The starting design is a nanobody modelled against archease from Flavobacteriaceae, with its binding loops lying across a helix and the strands on either side. Structures and binding effects here are all computational predictions, not measurements.

Target sequence: MNIRFLAHTADVRMELEGKSLQELYTLAVKGMGEILKKDFCTQSNNFSKNVTVDIHASDYTNLLIDFLSDVLSISYVEKAIFCSVHILEFSEYNIKAEIKGSDVKMFDEEIKAVTYHEANVYKDKEDQIWKTCIIFDI

Starting nanobody: QVQLVESGGGLVQPRGSLRLSCAASGFVPSIRAISWYRQAPGKEREMVSTIILSSGLTNYSDSVKGRFTISRDNAKNTVYLHMNSLKPEDTAVYYCNAYARGGNPWGQGTQVTVSS

Predicted starting complex, target first:
Amino acid sequence: MNIRFLAHTADVRMELEGKSLQELYTLAVKGMGEILKKDFCTQSNNFSKNVTVDIHASDYTNLLIDFLSDVLSISYVEKAIFCSVHILEFSEYNIKAEIKGSDVKMFDEEIKAVTYHEANVYKDKEDQIWKTCIIFDI
Amino acid sequence: QVQLVESGGGLVQPRGSLRLSCAASGFVPSIRAISWYRQAPGKEREMVSTIILSSGLTNYSDSVKGRFTISRDNAKNTVYLHMNSLKPEDTAVYYCNAYARGGNPWGQGTQVTVSS
């Protein structure tokens, strides 16, 4: 009779690339939605939930973390998954956006936090593509 | 680091009212949401209400909906739980919890006792 304890990672790493920061931010919301419920955004064809967010932060990295954190918190409050981002205002220091999504009966995963650990939003010098890696605490 | 301090608990009669405060300090701009939870003796901690600080969106558990209201005062960095029509079943230690960059801290709690 054997007893084993296995290492358990409670993290999900999401790597993103975008031709613009706006695309990067939009893909981040979609990727987080995929973690919350696989294929929800691709199977949903009518987004009846619409929320406006207005976020201020100190730089593009903290802005992305705060934006995702607000979208995550709104997802739990509204019991919805957001799949679409329509950016109204955008700078290094703020994003104002309409996020659109649909009600969900149950999430596949519960995200405890959008972490800022090792987060960095940067433009790659070689390919001029915007890149980031976001770690979610599950 | 974000720190939360609850206050306003006490002894109250049934159908009475009470206002709890959750005062935030430290790196307050990092706070995205504040929630109230409660824990009665021998029970698990349960969610009561949440407020999203940027949008003002709120929710409530079914057990308190229509009786409790969560609100905020950004100038004071404080979130309130206005509790009306109190019942003996509302007797618990009430905790606030923040969702913030860098962690999800808890306050130390404030006791609410509704006399039966």

Residues are numbered sequentially along each chain, not by an antibody scheme. The binder's Arg32, in CDR1, forms salt bridges with the target's helical Asp66 and Asp70. In CDR2, Ser54 hydrogen-bonds to that same Asp70, while Thr50, Ile52, Leu57 and Asn59 cover a largely nonpolar target patch of Val51, Ser73, Ile74 and Val77. In CDR3, Arg101 pairs with the target's Asp66, and Tyr99 and Asn104 reach the strand running from its Lys112 to Val114. Each trial mutates the running best, initially this design, and is compared with it.

Trial 1, p.Ala33Phe/p.Tyr99Phe, is predicted to diminish binding greatly. The binder's Ala33 only grazes the target's Ser73, so a phenyl ring may not fit there. Phe99 also lacks the hydroxyl of Tyr99, which hydrogen-bonds to the target's Ser69 and Val114 backbone. No reliable binding mode emerges, and either mutation could be responsible.

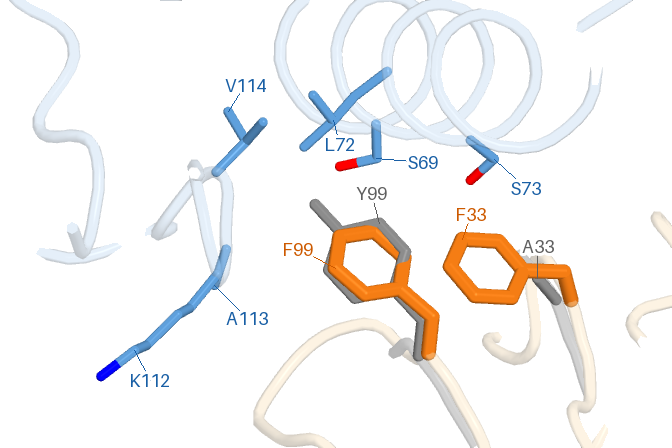
Binder mutations p.Ala33Phe/p.Tyr99Phe near target Ser69, Ser73 and Val114, with old side chains gray, new ones orange and target residues blue. Only one of the repeated predictions is pictured each time, with dashes for its possible hydrogen bonds; the text counts only contacts that most of the models share.

In trial 2, p.Arg32Lys/p.Ala33Gly, predicted affinity is far lower. Lysine keeps the charge, but its amine may span the target's Asp66 and Asp70 less well than arginine's broad guanidinium group. Glycine may also loosen CDR1. The variant's placement is uncertain, so both explanations are inferences.

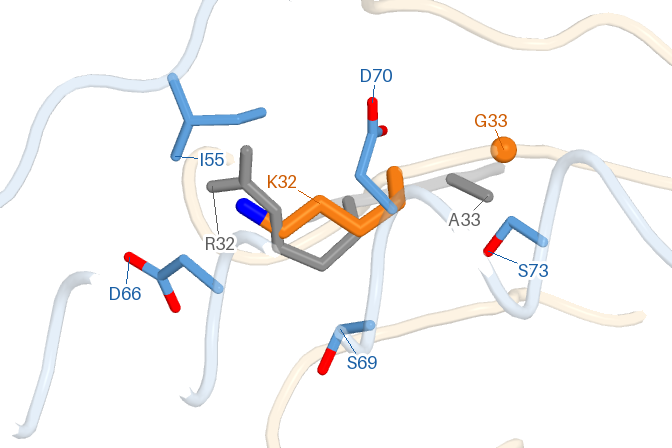
Binder mutations p.Arg32Lys/p.Ala33Gly beside target Asp66, Asp70 and Ser73.

Trial 3, p.Leu57Val/p.Asn104Lys, ranks much lower. The shorter Val57 leaves the target's Val51 and Ile74 for Val77, and Lys104 loses asparagine's hydrogen bond to the target's Lys112 backbone. The binder's Thr50 also lets go of target Val77, and its Tyr99 of target Ser69. New contacts elsewhere, including a backbone hydrogen bond from binder Ser54 to target Asp54, apparently do not compensate.

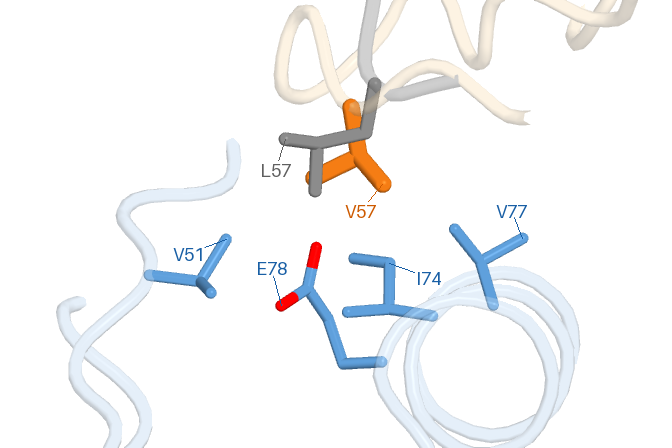
Binder mutation p.Leu57Val among target Val51, Ile74 and Val77.

The pair in trial 4, p.Ile52Leu/p.Ser54Ala, is expected to hurt badly. The binder's Ile52 rests on the target's Ser73, Ile74 and Val77, and leucine, branching farther out, may fit them poorly. Alanine cannot supply serine's hydrogen bond to the target's Asp70. The model finds no convincing arrangement for the complex.

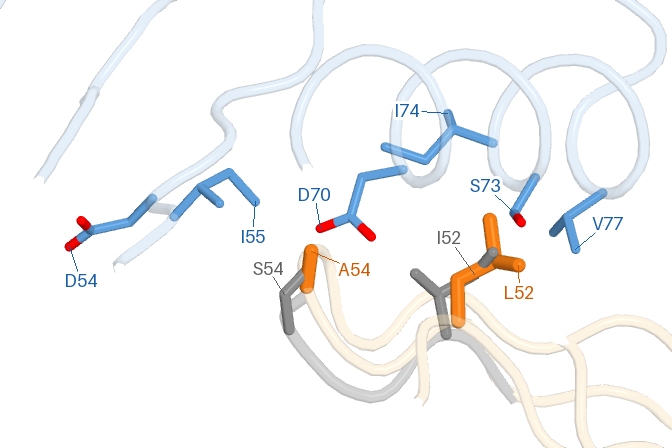
Binder mutations p.Ile52Leu/p.Ser54Ala, overlaid on the earlier pose, near target Asp70, Ile74 and Val77.

With p.Pro29Ser/p.Tyr99Met in trial 5, predicted affinity decreases sharply. The binder's Pro29 has no lasting target contact, whereas its Tyr99 lies against the target's Ser69 and Ala113. Flexible methionine offers neither a flat ring nor a hydroxyl, which may explain why the variant cannot be placed reliably.

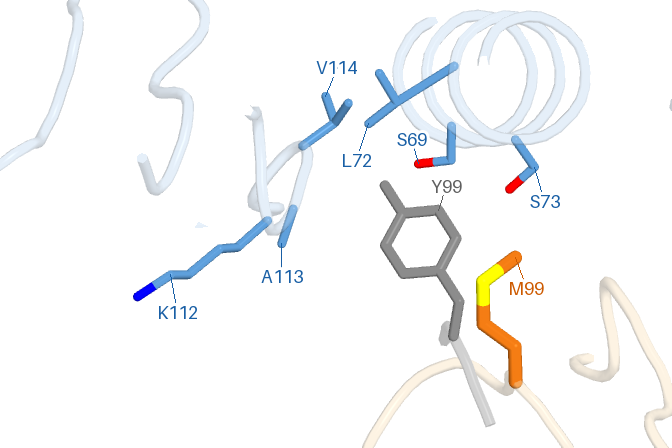
Binder mutation p.Tyr99Met near target Ser69, Ala113 and Val114.

Trial 6 introduces p.Leu57Trp/p.Asn59Trp and ranks far lower. The original side chains sit on the target's Val51, Ile74 and Val77. Tryptophan could suit such nonpolar surface, but two neighbouring indole rings may be too bulky, and no dependable pose results.

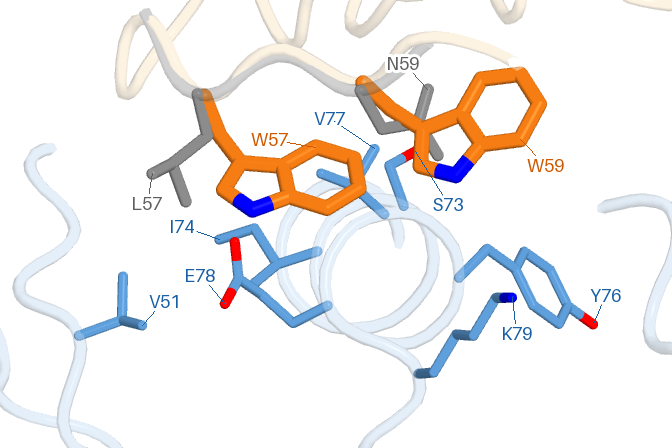
Binder mutations p.Leu57Trp/p.Asn59Trp, overlaid on the earlier pose, near target Val51, Ile74 and Val77.

For trial 7, p.Ser54Trp/p.Tyr99Glu, predicted affinity is much lower. Tryptophan replaces a small hydrogen-bonding partner of the target's Asp70, and glutamate puts a negative charge where a ring covered the target's Ala113. Either could account for the loss of a well-defined complex.

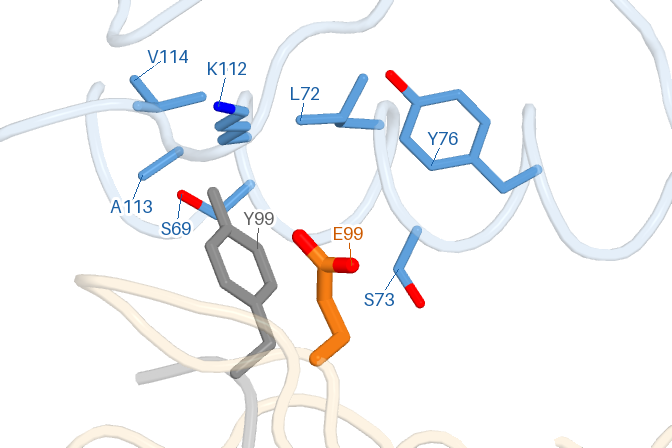
Binder mutation p.Tyr99Glu near target Ser69, Leu72 and Ala113.

Trial 8, p.Tyr99Asn/p.Arg101Thr, is expected to hurt severely. Asparagine can form hydrogen bonds but is probably too short to reach the target's Val114 backbone. Threonine gives up arginine's salt bridge to the target's Asp66 and the long chain that lay against its Ile65. The binding mode is left unresolved.

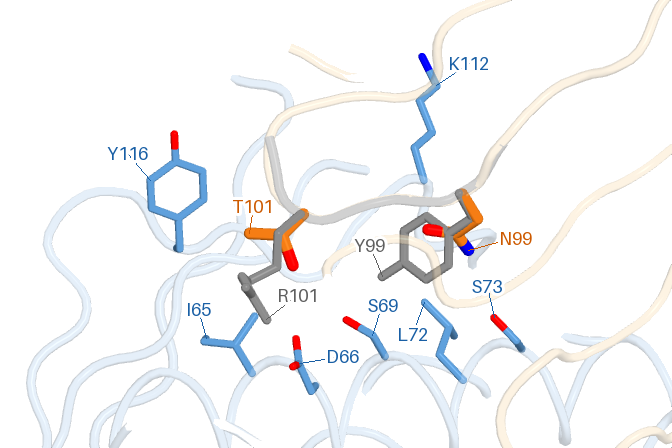
Binder mutations p.Tyr99Asn/p.Arg101Thr, overlaid on the earlier pose, near target Ile65, Asp66 and Ser69.

Trial 9, p.Pro29Ser/p.Ile52Val, is predicted to boost binding. Valine keeps isoleucine's branching and its contacts with the target's Ser73, Ile74 and Val77, perhaps seating more easily with one carbon fewer. Ser29, like proline, has no persistent target partner. The binder's Arg101 gains packing and a hydrogen bond with target Tyr116, while its Arg32 loses the salt bridge to target Asp66. These contacts do not clearly explain the gain. Both mutations enter the running best.

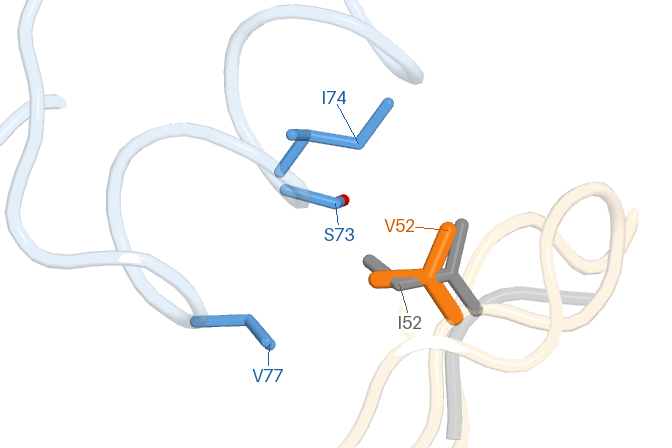
Binder mutation p.Ile52Val against target Ser73, Ile74 and Val77.

In trial 10, p.Ala33Leu/p.Tyr99Leu, predicted affinity decreases steeply, with no trustworthy pose. Leucine at position 33 may crowd the target's Ser73. At position 99 it removes both the ring and the hydrogen bonds to the target's Ser69 and Val114.

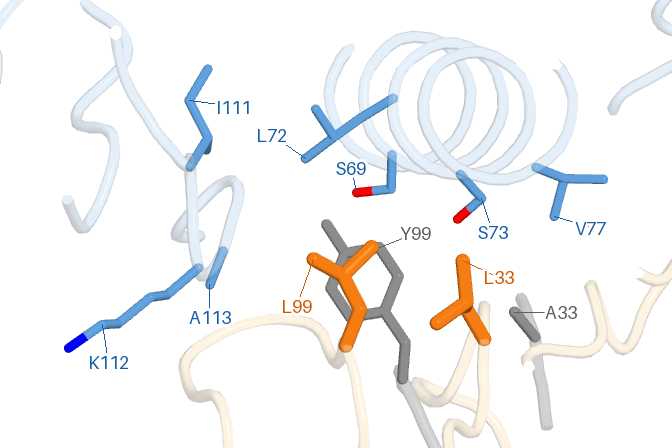
Binder mutations p.Ala33Leu/p.Tyr99Leu near target Ser69, Ser73 and Ala113.

With p.Ser55Val/p.Tyr99Phe in trial 11, predicted affinity increases. The binder's Ser55 only brushed the target's Ile74, but valine packs against both Ile74 and Val53, extending the nonpolar interface. Phe99 forfeits tyrosine's hydrogen bonds, yet stays on the target's Ser69 and Ala113 and adds Leu72. The binder's Arg101 trades its hydrogen bond to target Tyr116 for packing on Asn62 and Ile65. Since Phe99 is tolerated here, Phe33 becomes the likelier cause of the loss in trial 1. Both mutations are carried forward.

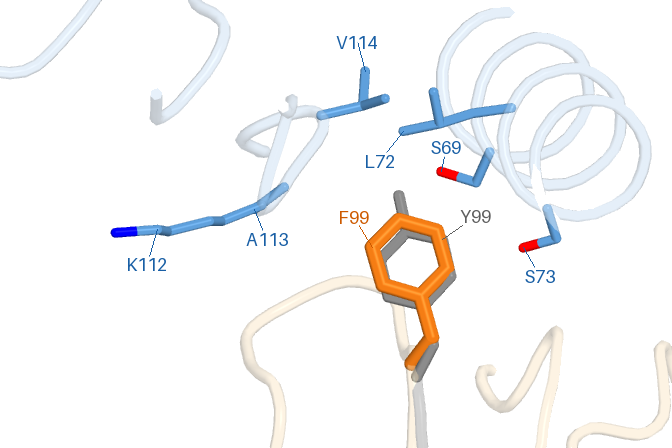
Binder mutation p.Tyr99Phe among target Ser69, Leu72 and Ala113.

Trial 12, p.Arg32Val/p.Ser54Ala, is predicted to diminish binding substantially. In the running best, the binder's Arg32 again bridges the target's Asp66 and Asp70, and its Ser54 also bonds to Asp70. Nonpolar replacements can satisfy neither carboxylate, a plausible reason why no credible complex forms.

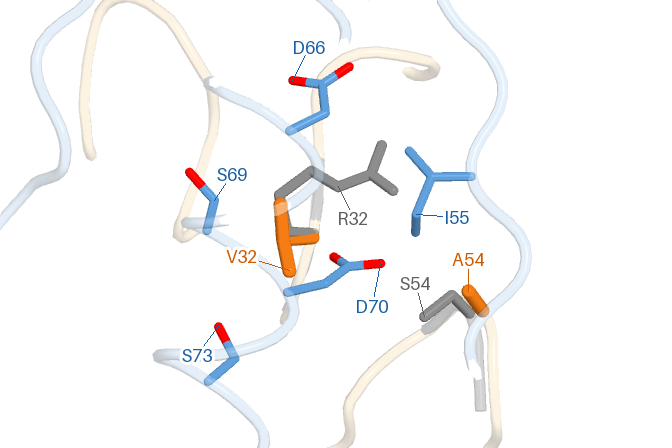
Binder mutations p.Arg32Val/p.Ser54Ala, overlaid on the earlier pose, near target Asp66 and Asp70.

Trial 13 makes p.Ala33Arg/p.Val52Ile and ranks much lower. Arg33 gains a hydrogen bond to the target's Ser73, and Ile52 touches the same residues as valine. However, the binder's Thr50 and Leu57 lose the target's Val77 and Val51, respectively. The added bulk may shift CDR2 on its patch, costing more than the new bond returns.

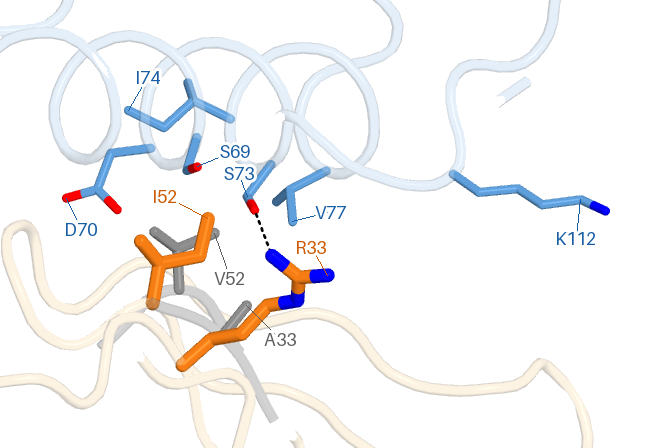
Binder mutations p.Ala33Arg/p.Val52Ile near target Ser73, Ile74 and Val77.

The mutations of trial 14, p.Ala33Ser/p.Asn59Ile, are expected to hurt greatly. Serine adds only a hydroxyl near the target's Ser73, and isoleucine seems a reasonable partner for its Val77, which Asn59 touches. Even so, the variant has no reliable placement, and the earlier contacts do not explain why.

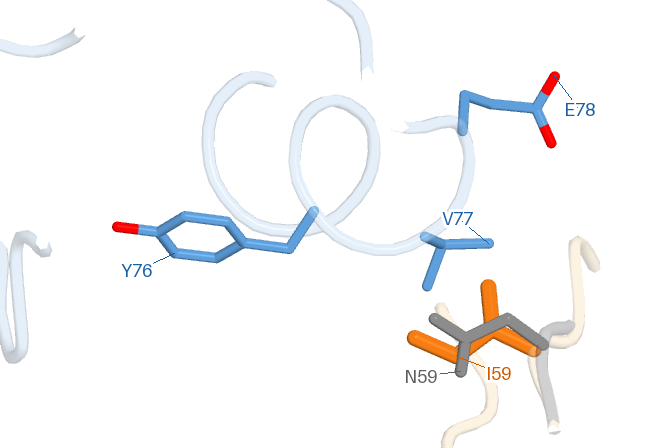
Binder mutation p.Asn59Ile, overlaid on the earlier pose, near target Tyr76, Val77 and Glu78.

In trial 15, p.Ser54Asp/p.Phe99Leu, predicted affinity is far lower. Aspartate sets a negative charge beside the target's Asp70, probably turning a hydrogen bond into repulsion. Leucine may also cover the target's Ser69, Leu72 and Ala113 less well than a ring. The resulting pose is too uncertain to interpret.

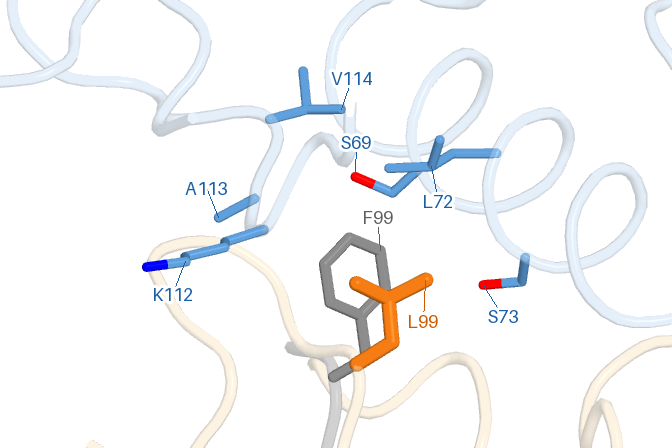
Binder mutation p.Phe99Leu near target Ser69, Leu72 and Ala113.

Trial 16, p.Ile34Val/p.Phe99Tyr, is expected to help. Tyrosine gives up the target's Leu72 but restores hydrogen bonds to its Ser69 and Val114 backbone, now with the binder's Val55 in place. Neither residue at binder position 34 holds a target contact, so any effect there is probably indirect. The recovered bonds may explain the gain, though the mutations are not tested separately. This variant becomes the running best.

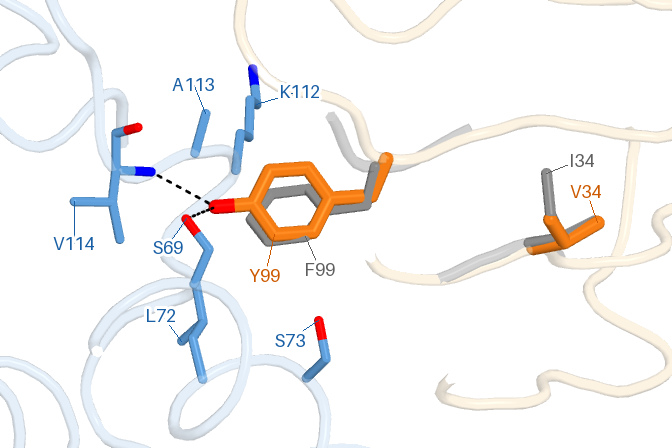
Binder mutations p.Ile34Val/p.Phe99Tyr, with target Ser69, Ala113 and Val114.

For p.Arg32His/p.Thr50Phe in trial 17, predicted affinity decreases sharply. Histidine packs on the target's Asp66 and Ser69 and hydrogen-bonds to its Asp70, but this shorter, mostly neutral residue makes no salt bridges. Phe50 still meets the target's Val77, while the binder's Leu57 loses target Ile74. Weaker charge pairing and disturbed packing may both contribute.

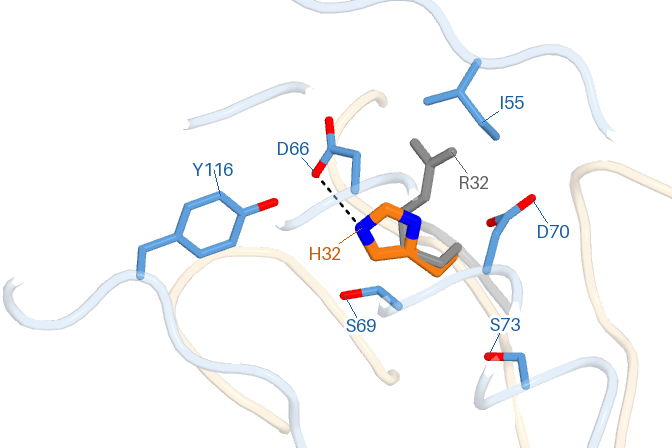
Binder mutation p.Arg32His beside target Asp66, Ser69 and Asp70.

Trial 18, p.Val52Ile/p.Leu57Tyr, ranks far lower. The binder's Leu57 fits against the target's Val51, Ile74 and Glu78, where a rigid tyrosine ring may be awkward, and isoleucine adds bulk nearby. No clear binding mode is found.

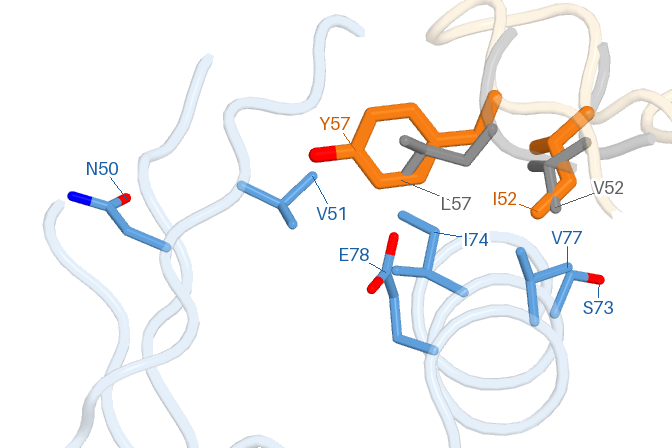
Binder mutations p.Val52Ile/p.Leu57Tyr near target Val51, Ile74, Val77 and Glu78.

The best design overall is that of trial 16, which differs from the start by p.Pro29Ser/p.Ile34Val/p.Ile52Val/p.Ser55Val. Its predicted affinity is much higher, and its interface is modelled with confidence.

Final nanobody: QVQLVESGGGLVQPRGSLRLSCAASGFVSSIRAVSWYRQAPGKEREMVSTIVLSVGLTNYSDSVKGRFTISRDNAKNTVYLHMNSLKPEDTAVYYCNAYARGGNPWGQGTQVTVSS

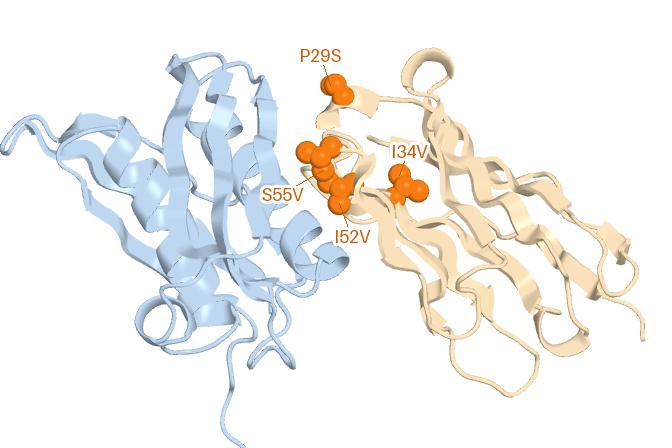
The final complex, with the target pale blue, the binder pale orange and side chains that differ from the start as orange spheres.

The predictions favor a binder that matches three parts of this target, although paired mutations leave each individual preference tentative. The target's acidic Asp66 and Asp70 are best met by arginines at binder positions 32 and 101 and a small hydrogen-bond donor, serine, at 54. The nonpolar patch of target Val51, Val53, Ile74 and Val77 favors modest aliphatic side chains, namely the binder's Val52, Val55 and Leu57, flanked by its Thr50 and Asn59. The space between target Ser69 and Ala113 favors an aromatic ring at binder position 99, with tyrosine also able to bond to the target's Val114 backbone.

The designs predicted to bind best also keep alanine at position 33, where every replacement belongs to a much lower-ranked variant. The changes to avoid are bulky rings in CDR2, negative charge beside the target's Asp70, replacement of either interface arginine, and a nonaromatic residue at binder position 99.